Interviewer: The target is a PadR transcription regulator N-terminal domain-containing protein from Hyphomicrobiales.

Target sequence: MEDKHNGSQTSSSRRMLDSDELGLLLLLLIEGSDPRHGYDLIKEIKRRSGETYAPSSGIVYPRLALMMDQDLLQSSAPDVQKRAYHLTEQGMRHLEEHRDEAQGVLARIEALRFRGANVSAGPVGRAMQNLKTALGQQLAGDPPRELQLDVAEIIDEAVRKIERL

Starting minibinder: GLSEEQRRHAMEIALVVAREEARELGPAGFRDELEYSAKENGPYFLEAFEYLARNADYYYAKYRQ

This is the structural model for those sequences.
């Protein structure tokens, strides 16, 4: 009951994003793609997360409709299930004004592929598994404080190098 | 208030949602998700999702098949 820092478990795979974050992610996915239907957007988010997250259709379809009302999106078909969404000129400007935030949301979604460091994540997943094994071996028992700080510094440096790629 | 066209549009969207959710969730989860959708999507969709949540057993049975 006190697993507040385990928000991903209590948030479920359907409620990870707030409505503004979901809106920006949807705009980003629609930009520069072939026309996308609402169901295709949900499946694309799921695919990019490594099948670990999909927003509920109960949040996605209403968000798309509201963004059409806000003139950020338009559609060429009346049937909701057959609608293909396009950015309007206003939608493109809105996305550009918030592009870094939108790309950050996408990066958080894509990072879910590496949670739990499973083998199905390819070479990065295998490297993560190796890291977890080394940490378990080096930090077993009551490791000295200095060892913990040394290991943390190594990991922090790896993060910095990855961020510069 | 909403126009007749707006109410029809909101219901159309809510019914698509219900159809998809009935295939993903059990009966209690289905009702809970419709109630959540009513709370989270603002006044344009409120009436439609509340109606579906009140009638969740009917729509679950209809779309689960």
């Amino acid at each position: 009951m006190e697993d507040k820092h385990n928000g991903s478990q209590t948030s479920s795979s359907r409620r990870m994003l707030d409505s503004d974050e979901l809106g920006l992610l949807l705009l980003l996915l629609i930009e520069g793609s072939d026309p996308r239907h609402g169901y295709d957007l949900i499946k694309e988010i799921k695919r990019r997360s490594g099948e670990t997250y999909a927003p509920s259709s109960g949040i996605v379809y209403p968000r798309l409709a509201l963004m059409m009302d806000q003139d950020l999106l338009q559609s060429s078909a009346p049937d909701v299930q057959k609608r293909a969404y396009h950015l309007t000129e206003q939608g493109m400007r809105h996305l550009e004004e918030h592009r870094d935030e939108a790309q950050g949301v996408l990066a958080r979604i894509e990072a879910l592929r590496f949670r739990g460091a499973n083998v199905s994540a390819g070479p990065v997943g295998r490297a993560m598994q190796n890291l977890k094994t080394a940490l378990g071996q080096q930090l077993a028992g009551d490791p000295p404080r200095e060892l913990q700080l040394d290991v943390a510094e190594i990991i922090d440096e790896a993060v910095r190098k990855i961020e510069r790629l | 208030g909403l126009s007749e066209e707006q109410r029809r549009h909101a219901m159309e969207i809510a019914l698509v949602v219900a159809r998809e959710e009935a295939r993903e969730l059990g009966p209690a989860g289905f009702r809970d998700e419709l109630e959540y959708s009513a709370k989270e999507n603002g006044p344009y969709f409120l009436e439609a999702f509340e109606y579906l949540a009140r009638n969740a057993d009917y729509y679950y049975a209809k779309y689960r098949q």

Designer: All structures and outcomes here are computed, and none has been checked by experiment.

Interviewer: Take E20P. The binder's Glu20 lies against the target's Ser57 and Tyr61, hydrogen bonding to the tyrosine. What happens?

Designer: The change is predicted to diminish binding sharply, and the mutant has no reliable placement on the target. Proline cannot donate a backbone hydrogen bond, so it probably disrupts the binder's first helix.

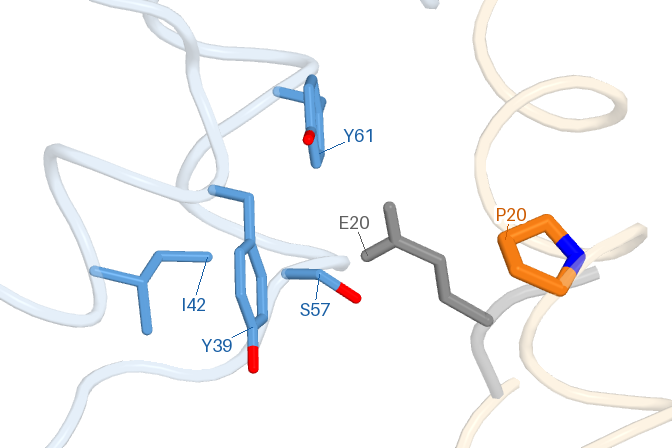
E20P beside target Tyr39, Ile42, Ser57 and Tyr61, with the old side chain gray, the new one orange and target residues blue. Dashes in these pictures mark polar contacts in a single prediction; a bond that most other predictions lack is treated as absent in the text.

Interviewer: What about R19M? Binder Arg19 hydrogen bonds to target Gln81.

Designer: The prediction hardly moves, so Arg19 stays. Methionine rests against Gln81 without the hydrogen bond, which suggests that bond is dispensable.

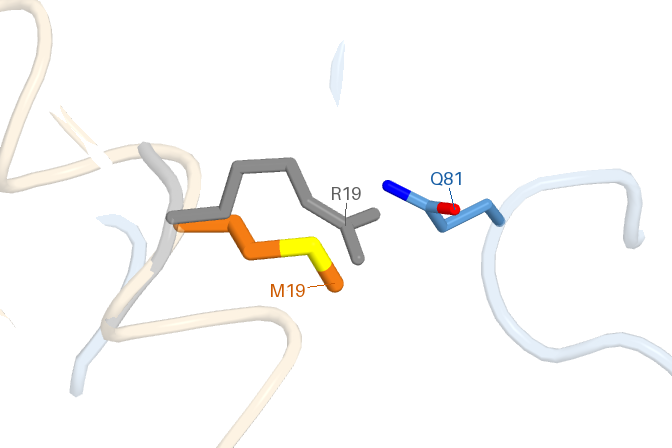
R19M with target Gln81.

Interviewer: V17T alters a valine that sits against the target's Ser57, Gly58 and Tyr61.

Designer: The modelled interaction gets weaker. Threonine only grazes those residues, and binder Val16 and Glu20 lose contacts too, including the hydrogen bond to Tyr61. Threonine is shaped like valine, so its polar hydroxyl is the likely misfit.

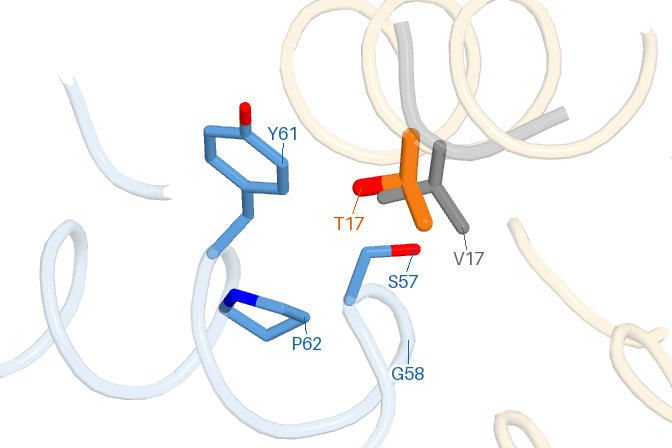
V17T with target Ser57, Gly58, Tyr61 and Pro62.

Interviewer: And I13S? Binder Ile13 nestles among target Tyr61, Pro62 and Val80.

Designer: That mutant comes out far behind in the prediction. Serine just brushes Tyr61 and Ala65, while the binder's Glu12 loses its contact with Val80. A small polar side chain presumably leaves this hydrophobic patch poorly covered.

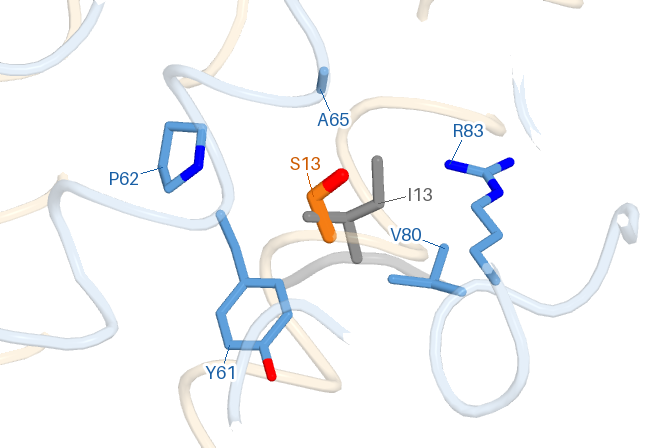
I13S with target Tyr61, Pro62, Ala65 and Val80.

Interviewer: F45R replaces a phenylalanine in the binder's third helix that touches target Pro62 and Leu66.

Designer: It is predicted to diminish binding. Arginine keeps Pro62 and forms a salt bridge with target Asp69, but loses Leu66. The charge pair apparently cannot make up for the ring's nonpolar contact.

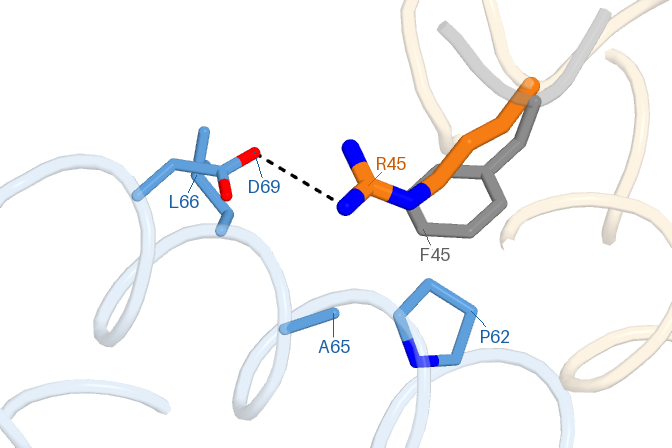
F45R with target Pro62, Ala65, Leu66 and Asp69.

Interviewer: How does S37Q fare? Ser37, in the binder's second helix, lightly touches target Gly58.

Designer: The modelled interaction gets much weaker, with no dependable arrangement of the two proteins. Glycine lets a helix approach closely, and there is probably no room for glutamine.

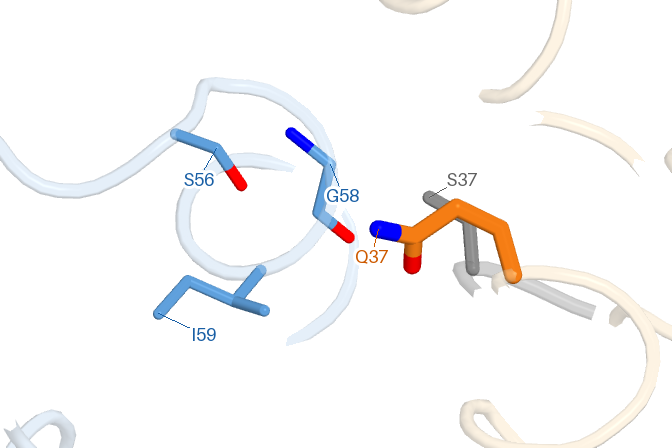
S37Q with target Ser56, Gly58 and Ile59.

Interviewer: I13V returns to the isoleucine that meets target Tyr61, Pro62 and Val80.

Designer: This one comes out ahead in the prediction and becomes the best design so far. Valine keeps all three contacts. Elsewhere, binder Glu40 replaces Glu33 as the salt-bridge partner of target Arg15, binder Tyr36 shifts from Arg15 to Arg14, and binder Glu21 loses its bridge to Arg14. Valine may fit more comfortably while staying hydrophobic, though the contacts don't settle it.

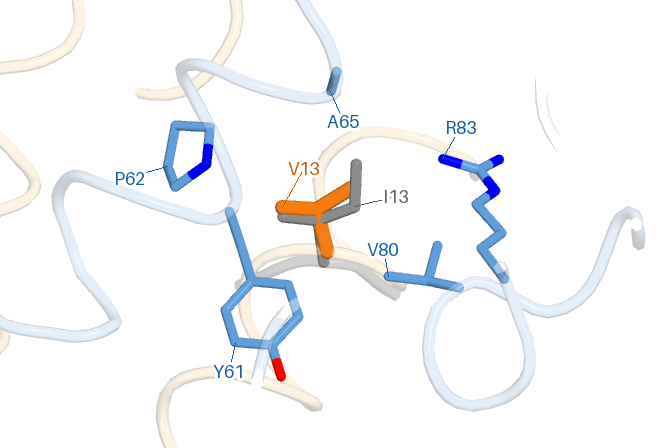
I13V with target Tyr61, Pro62, Ala65 and Val80.

Interviewer: With Val13 in place, what does G26T do? Gly26 is in a binder loop, with no lasting target contact.

Designer: Predicted binding is about level, and the change is not kept. Binder Tyr36 picks up target Ile59, but the threonine makes no stable contact, which may be why it matters little.

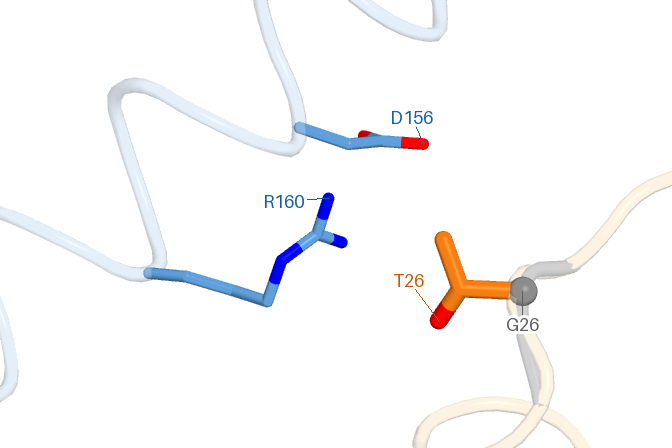
G26T with target Asp156 and Arg160, the old binder laid onto the new pose.

Interviewer: Consider H9E/A28E/G29E/S37A. Binder His9 hydrogen bonds to target Arg83, Ser37 now rests against target Gly58, and Ala28 and Gly29 have no regular partners.

Designer: Together they are predicted to boost binding, and all four enter the best design so far. Glu9 forms a salt bridge with Arg83, Ala37 stays against Gly58, and Glu28 and Glu29 make no lasting contact. Binder Tyr36 trades target Arg14 for Arg15 and Ile59. The charge pair and the small, helix-friendly alanine are plausible contributors, but this mutant cannot separate them.

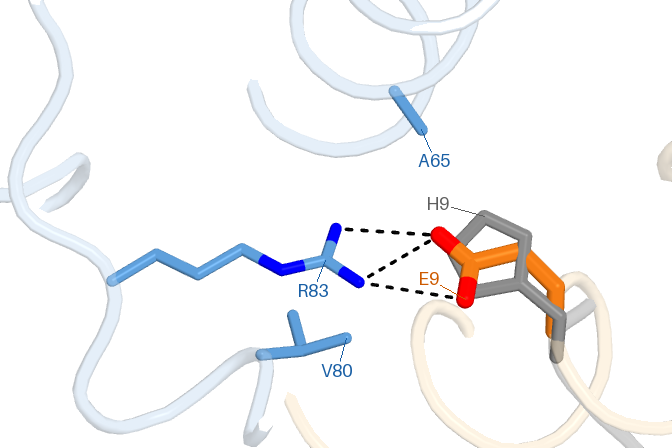
H9E with target Ala65, Val80 and Arg83.

Interviewer: What of R54N? Arg54, in the binder's third helix, has no consistent contact with the target.

Designer: It makes no appreciable difference to the prediction, so Arg54 remains. Asparagine finds no partner either, and the position seems too remote to matter.

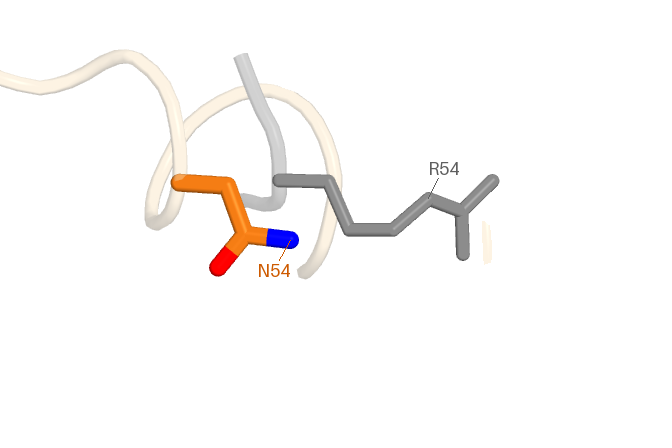
R54N, with no target residue near enough to draw.

Interviewer: Now V16P/E33Y/N41M/F49Y. Binder Val16 touches target Tyr61, Val80 and Gln81, and Glu33 now pairs with target Arg14. Binder Asn41 hydrogen bonds to the backbone of target Gly58 and, like Phe49, touches Pro62.

Designer: The combination falls far behind in the prediction, and the binder's position becomes uncertain. Proline within the first helix is a natural suspect, but the side chains behind a salt bridge and a hydrogen bond also go, so no single change can be blamed.

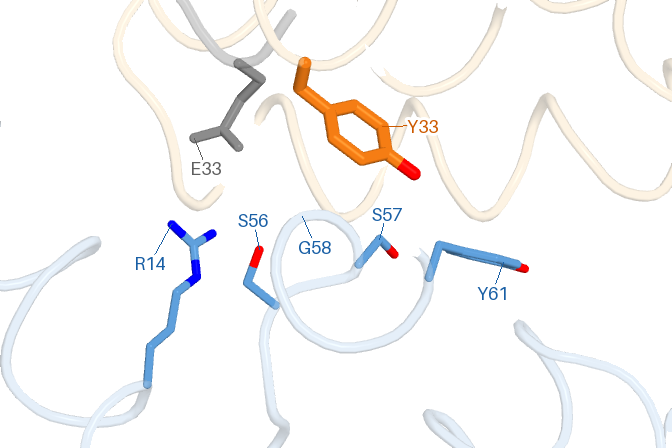
E33Y with target Arg14, Ser56, Ser57, Gly58 and Tyr61.

Interviewer: Y44K swaps out a binder tyrosine that leans on target Leu66.

Designer: The modelled interaction gets stronger, and Lys44 joins the best design so far. It forms a salt bridge with target Asp69, although binder Arg19 loses its bond to Gln81 and binder Glu9 now lies near the like-charged Asp69. Unlike F45R, this reaches Asp69 while leaving Phe45 to cover Leu66, which may explain the difference.

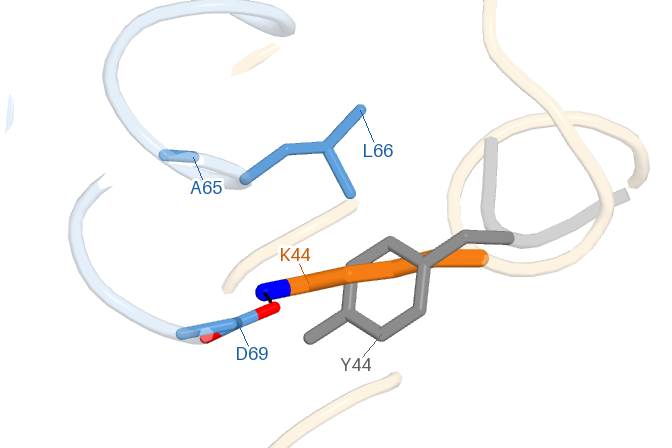
Y44K with target Ala65, Leu66 and Asp69.

Interviewer: And E20M? Binder Glu20 still touches target Tyr61 and hydrogen bonds to it.

Designer: The two designs roughly tie in the prediction, so Glu20 stays. Methionine lies against target Tyr39, Ser57 and Tyr61, while binder Arg19 and Glu33 gain hydrogen bonds to Gln81 and Ser56. These may offset the lost bond. It also suggests that proline's trouble here lay in the backbone.

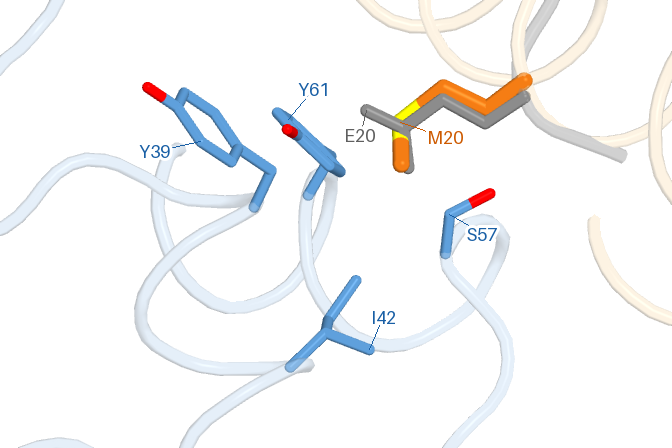
E20M with target Tyr39, Ile42, Ser57 and Tyr61.

Interviewer: E9A removes the binder glutamate that pairs with target Arg83 but sits near target Asp69.

Designer: It is predicted to diminish binding. Alanine has no lasting contact, and binder Val13 loses target Val80. The attraction to Arg83 seems to outweigh any repulsion from Asp69.

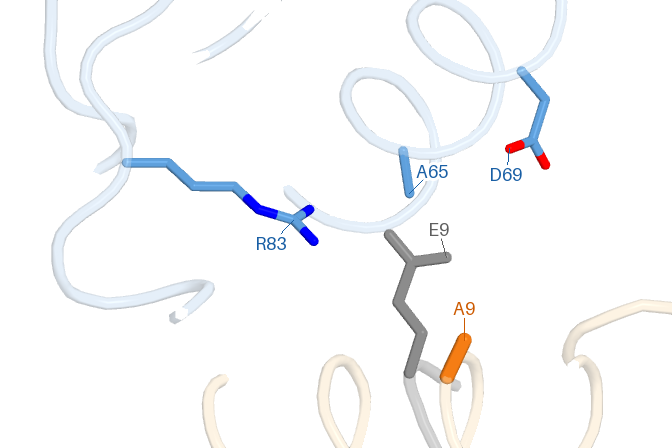
E9A with target Ala65, Asp69 and Arg83.

Interviewer: What about E9F, replacing that same partner of Arg83 with a ring?

Designer: The modelled interaction gets much weaker. Phenylalanine touches target Ala65 and Arg83, and binder Arg19 and Glu33 gain hydrogen bonds, but the salt bridge is gone. A bulky nonpolar group probably suits this charged spot poorly, though the contacts don't explain the size of the drop.

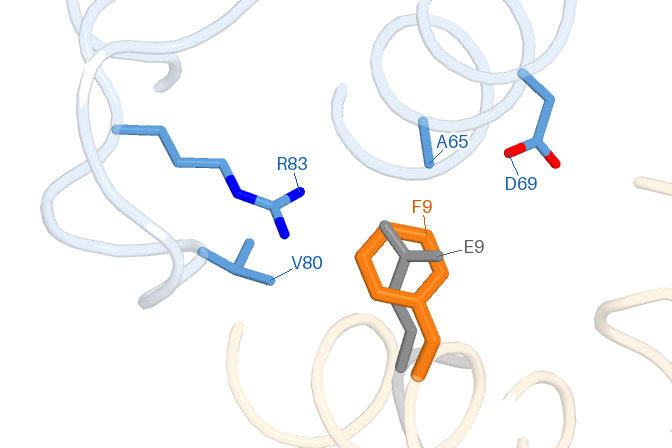
E9F with target Ala65, Asp69, Val80 and Arg83.

Interviewer: Take E9N/V16I/R19H/K44Q. Binder Glu9 and Lys44 pair with target Arg83 and Asp69. Binder Val16 touches target Tyr61, Val80 and Gln81, and Arg19 skims Gln81.

Designer: This mutant comes out behind in the prediction. Ile16 keeps valine's partners, Asn9 and His19 have no stable ones, and Gln44 only hydrogen bonds to Asp69. Binder Val13 again loses Val80. Giving up both salt bridges is a likely cause, though the four changes can't be disentangled.

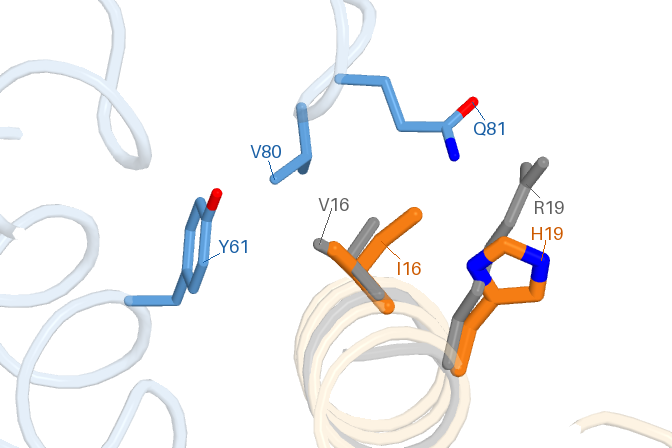
V16I and R19H with target Tyr61, Val80 and Gln81.

Interviewer: Which design is best overall?

Designer: The one carrying H9E/I13V/A28E/G29E/S37A/Y44K. It comes out far ahead of the start in the prediction, with a confidently modelled interface.

Final sequence: GLSEEQRREAMEVALVVAREEARELGPEEFRDELEYAAKENGPKFLEAFEYLARNADYYYAKYRQ

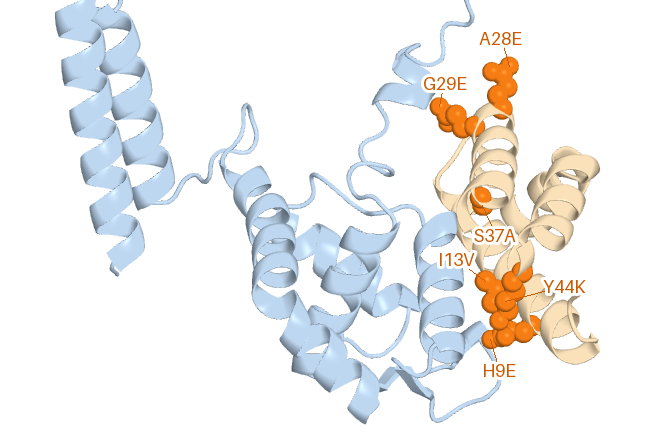
The final complex, with the target pale blue, the binder pale orange and side chains that differ from the start as orange spheres.

Interviewer: So what does this target want from a binder?

Designer: The predictions favor nonpolar cover for the target's Tyr61, Pro62, Leu66 and Val80, supplied by binder Val13, Val16, Val17, Phe45 and Phe49. Valine does best of the residues tried at 13. Facing target Gly58, they favor a small residue at binder position 37, while binder Glu21 and Asn41 hydrogen bond to the target's backbone nearby, though neither is tested alone.

Around that core they favor complementary charges: binder Glu9 for target Arg83, and binder Lys44 for target Asp69. Binder positions 19 and 20 tolerate methionine, and the changes at 26 and 54 matter little. The predictions argue against proline in the first helix, polar replacements at 13, 17 or 45, bulk at 37, and giving up the negative charge at 9.